Designing a nanobody against a Bacteroidales anti-sigma factor antagonist

The site on this anti-sigma factor antagonist from Bacteroidales poses a problem of mixed chemistry. Its largely helical surface sets leucine, isoleucine, methionine and phenylalanine among serines and long, positively charged side chains. A binder gains by shielding nonpolar groups from water, but pays for any polar group it buries without a partner.

Target sequence: MEIEILKEDNKLRIIPKGRLDTSAATEFDSKVASAGEKIDTDVEIDCHELEYISSSGLRSFISILKKARENDKKVTVNGLTPQLKSIFDMTGFSKLFNI

Starting nanobody: QVQLQESGGGLVQAGGSLRLSCAASGSIDDYVTMGWYRQAPGKQRELVAAIFGDVYKIYANSVKGRFTISRDNAANTVYLQMNSLKPEDTAVYYCNVFILDPDDKFEPYWGQGTQVTVSS

Here is the predicted structure of the unmutated complex.
């Protein structure tokens, strides 16, 4: 799994690629933490290249949301495949992330 | 396997309150979301409220300000406090969980449902 993190003037863009399974979620969390102790910009999680997400991966998304909201920042999720969108709908994550 | 046992439904007059409970078997730390859905006769099942990892709560617009979801990790139980009940809240209420799955499968688990009837 590859993870691209882009810092822009007022946005942090996180681009997971491939399968965000249980082991990949650990690496994902580590790389996000390396971008800084706090998230002080709005965040976009760009899922156009995300093929699969585990429950651990969804928990990682919640962790990002928690950190961003501690600084009154928004997190958006876009680019989900229909299969992944169905998972977000069933779990209520679509409402949580304003999709 | 996860087993869910709902309780707390019943008949109540409009303006009244009920508290639903859903006890879940298995490990409490395995759950990604726990929540409540409802289905009125002739309608599709709809999300009422969900709680994500004890941190975030969401509500359907129709119940915001009246319903409160909470979780007791020690009892492995999720609650729905329903206040200011209206006849349109009449439905079968279902407990739902999604679990952490080391095999990366997302399957919802549903309770059997508990009837809530609100009379005018």
């Amino acid at each position: 799994m590859e993870i691209e993190i882009l810092k822009e003037d007022n946005k942090l863009r996180i681009i997971p690629k491939g399968r965000l399974d249980t082991s990949a979620a650990t690496e994902f969390d580590s790389k996000v933490a390396s971008a800084g102790e706090k998230i002080d910009t709005d965040v976009e999680i760009d899922c156009h290249e995300l093929e699969y997400i585990s429950s651990s991966g969804l928990r990682s998304f919640i962790s990002i949301l928690k950190k961003a909201r501690e600084n009154d920042k928004k997190v958006t999720v876009n680019g989900l495949t229909p299969q992944l969108k169905s998972i977000f709908d069933m779990t209520g994550f679509s409402k949580l992330f304003n999709i | 396997q996860v087993q869910l046992q709902e309780s707390g439904g019943g008949l109540v007059q409009a303006g009244g309150s009920l508290r639903l409970s859903c006890a879940a078997s298995g490990s409490i730390d395995d759950y990604v979301t726990m929540g409540w859905y409802r289905q009125a006769p002739g309608k599709q099942r709809e999300l009422v409220a969900a709680i994500f990892g004890d941190v975030y709560k969401i509500y359907a617009n129709s119940v915001k300000g009246r319903f409160t979801i909470s979780r007791d990790n020690a009892a492995n139980t999720v609650y729905l406090q329903m206040n200011s009940l209206k006849p349109e809240d009449t439905a079968v209420y279902y407990c739902n969980v999604f679990i952490l799955d080391p095999d990366d499968k997302f399957e919802p688990y549903w309770g059997q449902g508990t009837q809530v009837t609100v009379s005018s």

All structures here are computed, and each outcome reflects a prediction about the interface rather than a measured affinity. Residues are numbered sequentially along each chain, without an antibody numbering scheme. Each step edits the best design so far, called the baseline, and is compared with it.

At the start, the binder's CDR2 loop lies against the target's Ile62, Leu65, Lys66 and Leu96. CDR1 and CDR3 cover the target's Ser55, Leu58 and Thr91, with CDR3 also reaching Met90 and Tyr52.

What happens when the binder's Gly53, in CDR2, is changed to Pro? Predicted binding is stronger, and the edit is kept. Neither residue makes a consistent contact with the target at this stage, and the binder's Thr33 and Tyr56 even lose touch with the target's Phe93 and Leu65, respectively. The contacts do not explain the gain, though proline may help by restricting a backbone that glycine leaves flexible.

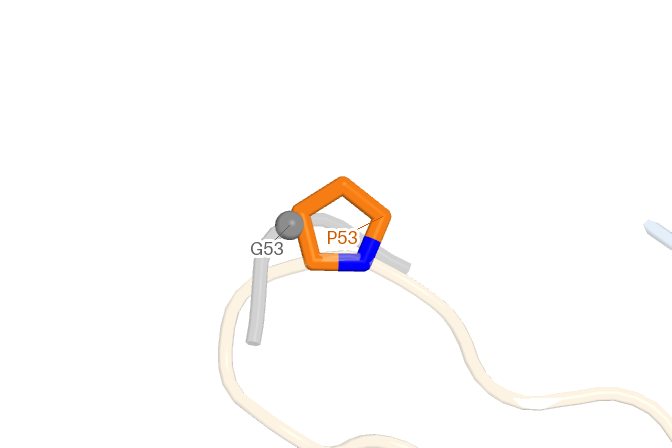
Gly53 to Pro, with no target residue near enough to draw; close-ups show old side chains in gray, new ones in orange and target residues in blue. In every panel, a dashed line is a polar contact in that particular model; some don't hold up in repeat predictions, and the text doesn't count them.

How does the binder fare with Pro108 to Ala in CDR3? Predicted binding is weaker, so proline stays. Neither side chain engages the target consistently, although the binder's Tyr56 loses its contact with the target's Leu96. One possible reading is that the proline ring helps hold CDR3 in shape.

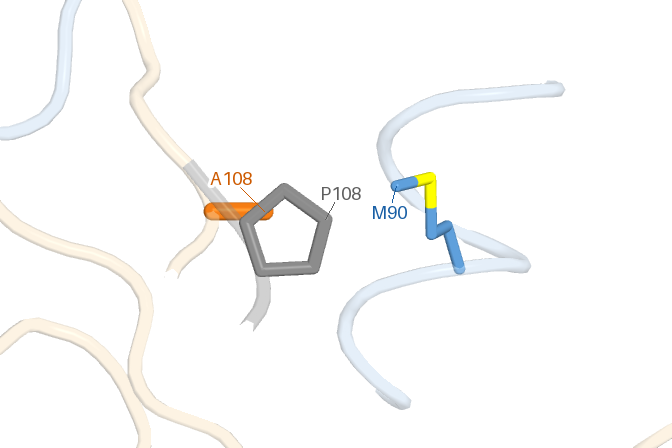
Pro108 to Ala, with the target's Met90.

What comes of combining Asp54 to Leu in the binder's CDR2 with Phe98 to Val in CDR3? The pair is favored by the calculation and enters the baseline. Asp54 only grazes the target's Ile62, whereas Leu54 rests against Arg59, Ile62, Ser63 and Lys66, and its backbone hydrogen-bonds to Lys66. Val98 keeps the phenylalanine's contacts with the target's Met90 and Thr91.

Among other shifts, the binder's Pro53 now reaches the target's Arg59 and Pro108 reaches Met90, while its Tyr37 loses a hydrogen bond to the Met90 backbone. Leucine plausibly suits the carbon-rich stems of arginine and lysine, but neither edit can be credited separately.

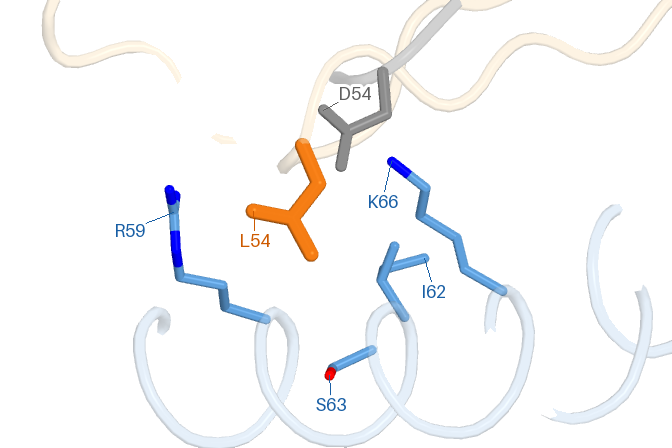
Asp54 to Leu, with the target's Arg59, Ile62, Ser63 and Lys66.

What is the effect of Asp104 to Leu in the binder's CDR3? Predicted binding is greatly reduced, and the edit is dropped. Asp104 forms a salt bridge with the target's Arg19 in the starting design, but in this baseline it merely brushes the target's Tyr52. The leucine variant cannot be placed reliably on the target, so its contacts are unknown. A nonpolar side chain may be ill suited to this part of the loop.

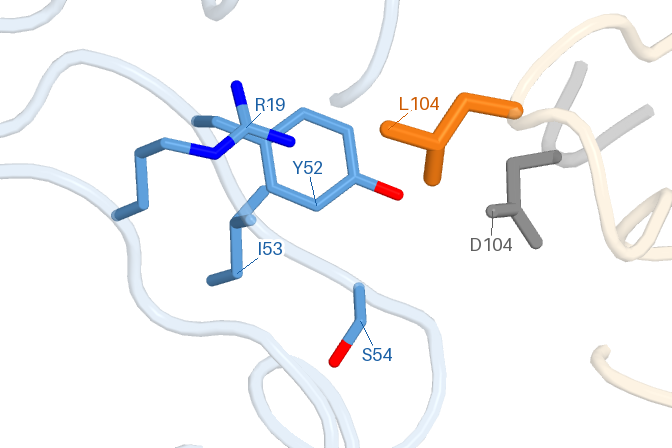
Asp104 to Leu, with the variant laid onto the earlier design's pose beside the target's Arg19, Tyr52, Ile53 and Ser54.

Where does Met34 to Val, in the binder's CDR1, leave the design? It is a better predicted binder and becomes the baseline. Neither residue has a regular partner on the target, so the contacts offer no explanation. This position usually faces the nanobody's core, where a compact, branched side chain might alter how the loops are supported.

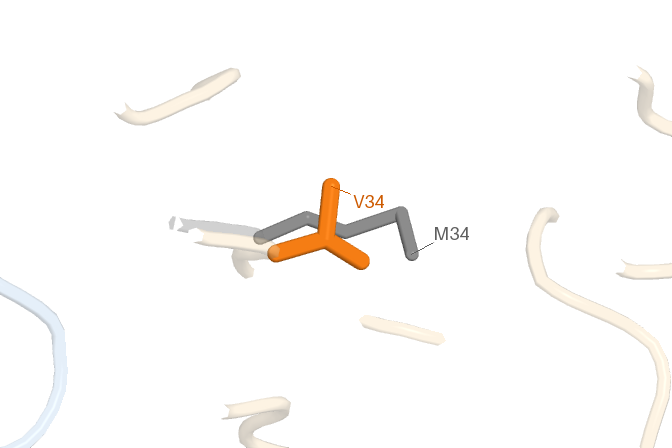
Met34 to Val, with no target residue near enough to draw.

What does the calculation make of Leu100 to Gln in the binder's CDR3? Predicted binding is much stronger, and glutamine is carried forward. Leu100 makes only glancing contact with the target's Ser55. Gln100 sits against that serine and hydrogen-bonds to its side chain, its backbone and the target's Tyr52, while the binder's Phe106 also gains contact with Ser55. An amide can both donate and accept hydrogen bonds, so it probably satisfies polar groups that leucine cannot.

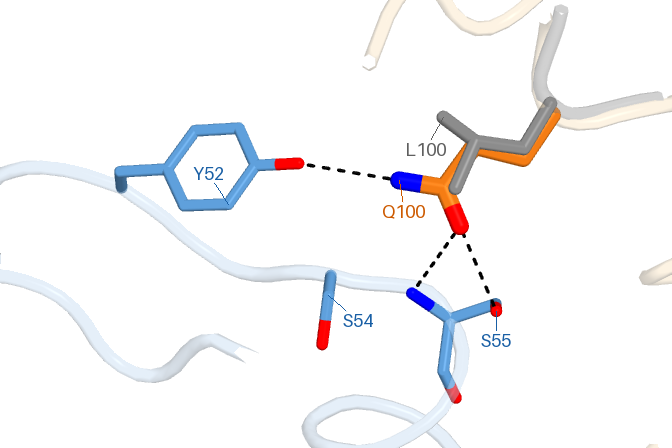
Leu100 to Gln, with the target's Tyr52, Ser54 and Ser55.

How does Tyr56 to Asp in the binder's CDR2 turn out? The edit is predicted to weaken binding sharply and is discarded. Tyr56 lies against the target's Ile62, Leu65, Lys66 and Leu96 and hydrogen-bonds to Arg69. Asp56 makes a salt bridge with Arg69 but gives up the rest, and the binder's Pro53 loses its contacts with the target's Arg59, Ile62 and Phe93. The charge pair apparently cannot make up for the surface that the ring covers.

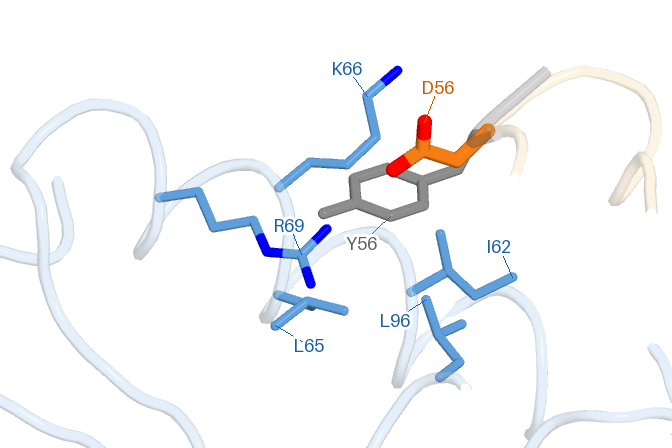
Tyr56 to Asp, with the target's Ile62, Leu65, Lys66, Arg69 and Leu96.

What follows from Ile58 to Tyr, also in the binder's CDR2? Predicted binding is improved, and Tyr58 joins the baseline. Both side chains contact the target's Lys95 and Leu96, and the backbone hydrogen bond from the binder's Leu54 to the target's Lys66 disappears. No new partner accounts for the gain, but a broad ring may cover the lysine stem and the leucine more fully.

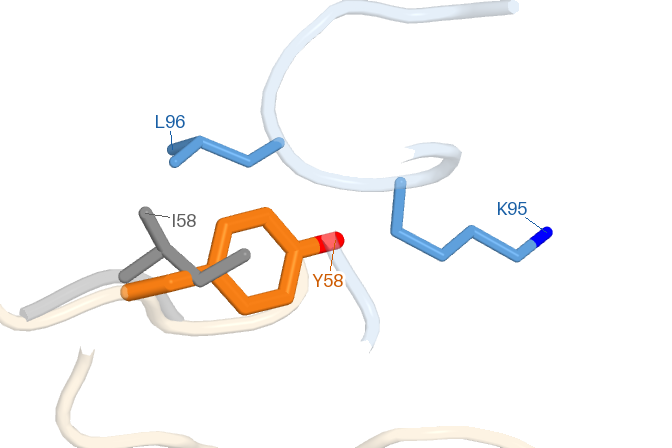
Ile58 to Tyr, with the target's Lys95 and Leu96.

What if the binder's Phe106, in CDR3, is changed to Val? The variant is a poorer predicted binder and is set aside. Phe106 spans the target's Ser54, Ser55, Leu58, Ile87 and Met90, while valine reaches only Ile87 and Met90. The binder's Val32, Thr33 and Val98 also lose contacts. Valine is nonpolar but seems too short to bridge this patch.

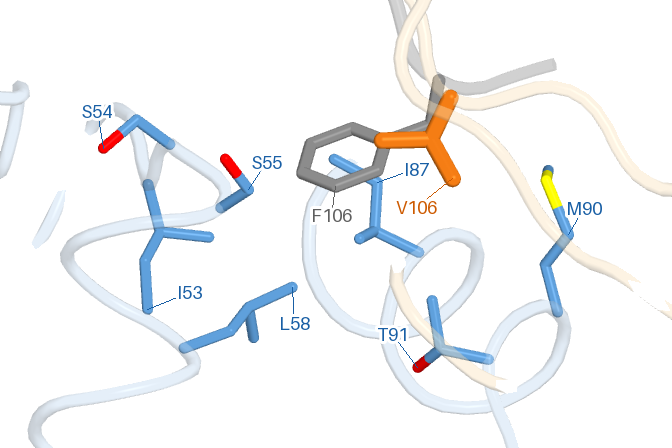
Phe106 to Val, with target residues including Ser54, Ser55, Leu58, Ile87 and Met90.

And what about Phe106 to Ile at the same binder position? This edit is disfavored by the calculation, so phenylalanine remains. Isoleucine only skims the target's Ile53, Leu58, Ile87, Met90 and Thr91, with none of the ring's firm contacts. Along with the valine result, this suggests that the patch needs breadth as well as hydrophobicity.

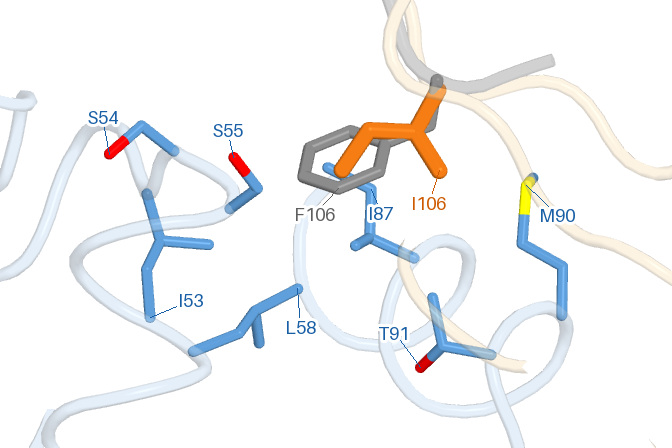
Phe106 to Ile, with target residues including Ile53, Leu58, Ile87, Met90 and Thr91.

How do Tyr56 to Asn in the binder's CDR2 and Glu107 to Arg in CDR3 perform together? Predicted binding is reduced, and neither is kept. Asn56 retains the target's Ile62 but loses Leu65, Lys66, Leu96 and the hydrogen bond to Arg69. Binder position 107 makes only marginal contact with the target's Met90 before and after. Losing the ring is a plausible cause, in line with the aspartate variant, although the arginine may also contribute.

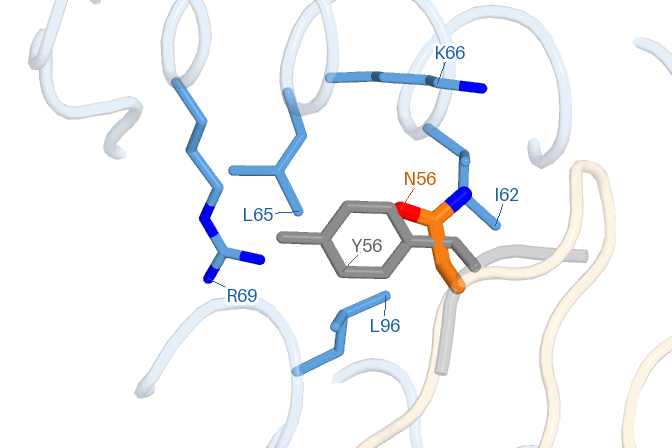
Tyr56 to Asn, with the target's Ile62, Leu65, Lys66, Arg69 and Leu96.

What results from Asp103 to Ser in the binder's CDR3? Predicted binding is essentially unchanged, and the baseline stands. Asp103 contacts the target's Asp21 and Thr22 and hydrogen-bonds to the threonine's side chain and backbone, but this puts its negative charge near that of Asp21. Serine makes no lasting contact. The lost hydrogen bonds and the relieved repulsion may roughly cancel.

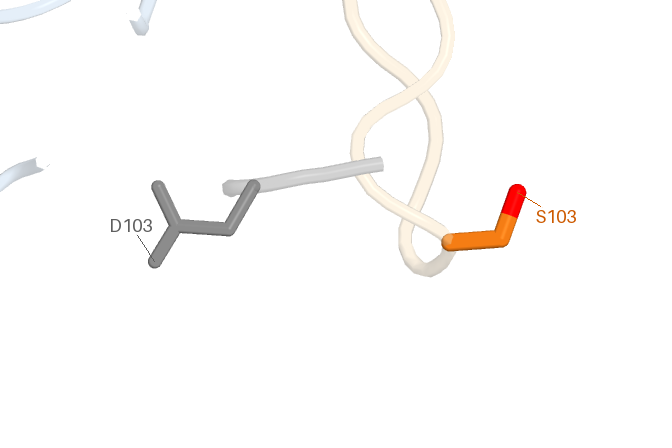
Asp103 to Ser, with the old binder laid onto the new pose and no target residue near enough to draw.

What happens with Phe52 to Val and Leu54 to Trp, both in the binder's CDR2? Predicted binding is far weaker, and the pair is dropped. Val52 keeps the target's Ile62 and Phe93 but loses Gly92 and Leu96. Trp54 keeps the target's Arg59 and Ser63 but loses Ile62 and Lys66, and the binder's Pro53 also parts from Ile62. Shrinking one side chain while enlarging the other seems to spoil the loop's fit, though their separate effects are unknown.

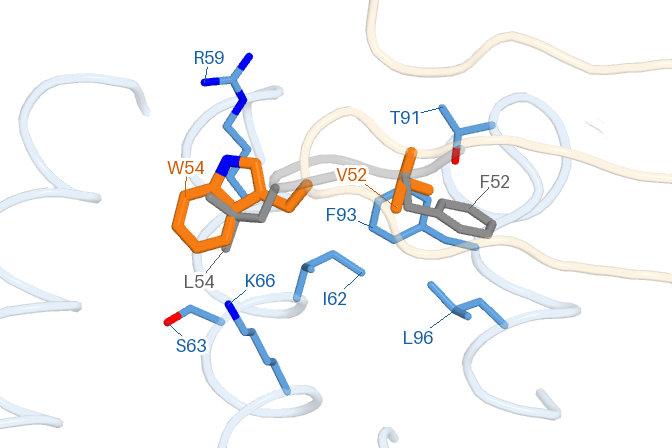
Phe52 to Val and Leu54 to Trp, with target residues including Arg59, Ile62, Lys66, Phe93 and Leu96.

How does the design respond to Asn96 to Trp at the base of the binder's CDR3? Predicted binding stays about level, and the edit is not adopted. Asn96 lightly touches the target's Met90, whereas tryptophan settles against Thr91 and Gly92. Meanwhile the binder's Thr33 loses its packing with the target's Thr91 and Phe93, and Val32 loses Ser55. The ring may simply trade existing contacts for new ones.

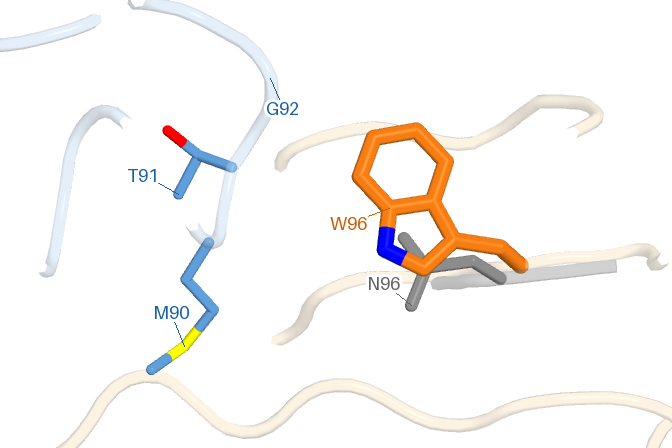
Asn96 to Trp, with the target's Met90, Thr91 and Gly92.

What is the outcome of Val32 to Thr in the binder's CDR1 together with Phe106 to Met in CDR3? The pair is strongly disfavored by the calculation and is left behind. Thr32 lacks the valine's contact with the target's Ser55. Met106 retains the target's Ser55 and Leu58 but loses Ser54, Ile87 and Met90. The binder's Thr33 also loses its hold on the target's Thr91 and Phe93, including a hydrogen bond, although Leu54 regains its backbone bond to Lys66. The result fits a preference for phenylalanine at 106, but cannot be assigned to either edit alone.

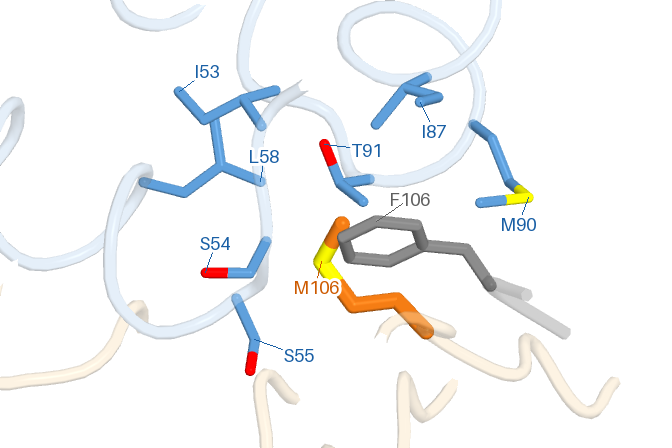
Phe106 to Met, with target residues including Ser54, Ser55, Leu58, Ile87 and Met90.

What does Asp104 to Asn do in the binder's CDR3? Predicted binding is much the same, so aspartate stays. Both side chains just brush the target's Tyr52. The negative charge therefore seems dispensable, and the earlier leucine result may reflect a need for polarity or for a shape that suits the loop.

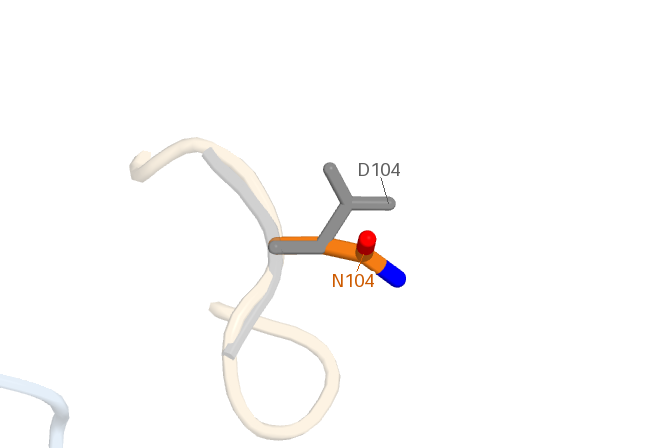
Asp104 to Asn, with no target residue near enough to draw.

The best design overall carries Met34 to Val, Gly53 to Pro, Asp54 to Leu, Ile58 to Tyr, Phe98 to Val and Leu100 to Gln. Its predicted binding is much stronger than that of the starting nanobody, and its interface is modelled with confidence.

Final sequence: QVQLQESGGGLVQAGGSLRLSCAASGSIDDYVTVGWYRQAPGKQRELVAAIFPLVYKYYANSVKGRFTISRDNAANTVYLQMNSLKPEDTAVYYCNVVIQDPDDKFEPYWGQGTQVTVSS

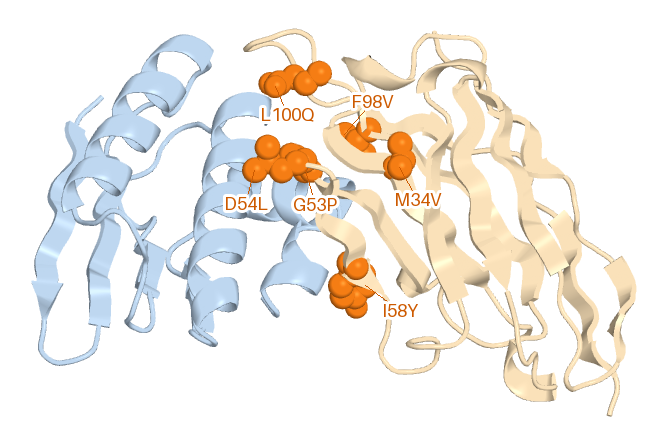
The whole final complex, with the target in pale blue, the binder in pale orange and side chains that differ from the start as orange spheres.

Against this target, the predictions favor broad side chains over nonpolar surfaces and hydrogen-bonding partners at the polar patch. In the binder's CDR2, Tyr56 covers the target's Ile62, Leu65, Lys66 and Leu96 while bonding to Arg69, and Tyr58 covers Lys95 and Leu96. Phe52 and Leu54 add nonpolar contact around the target's Ile62, though the evidence for them comes from paired edits. In CDR3, the calculation prefers an aromatic ring at 106, spanning the target's Ser55, Leu58, Ile87 and Met90, and a glutamine amide at 100, facing its Tyr52 and Ser55. Pro53, Pro108 and Val34 are also favored, possibly for their effects on the binder's own shape.

The predictions argue against small polar residues at binder position 56, even with a salt bridge on offer, against aliphatic replacements at 106, against leucine at 104, and against pairing Val52 with Trp54. Extra bulk at 96 and removal of the charge at 103 or 104 bring no predicted gain.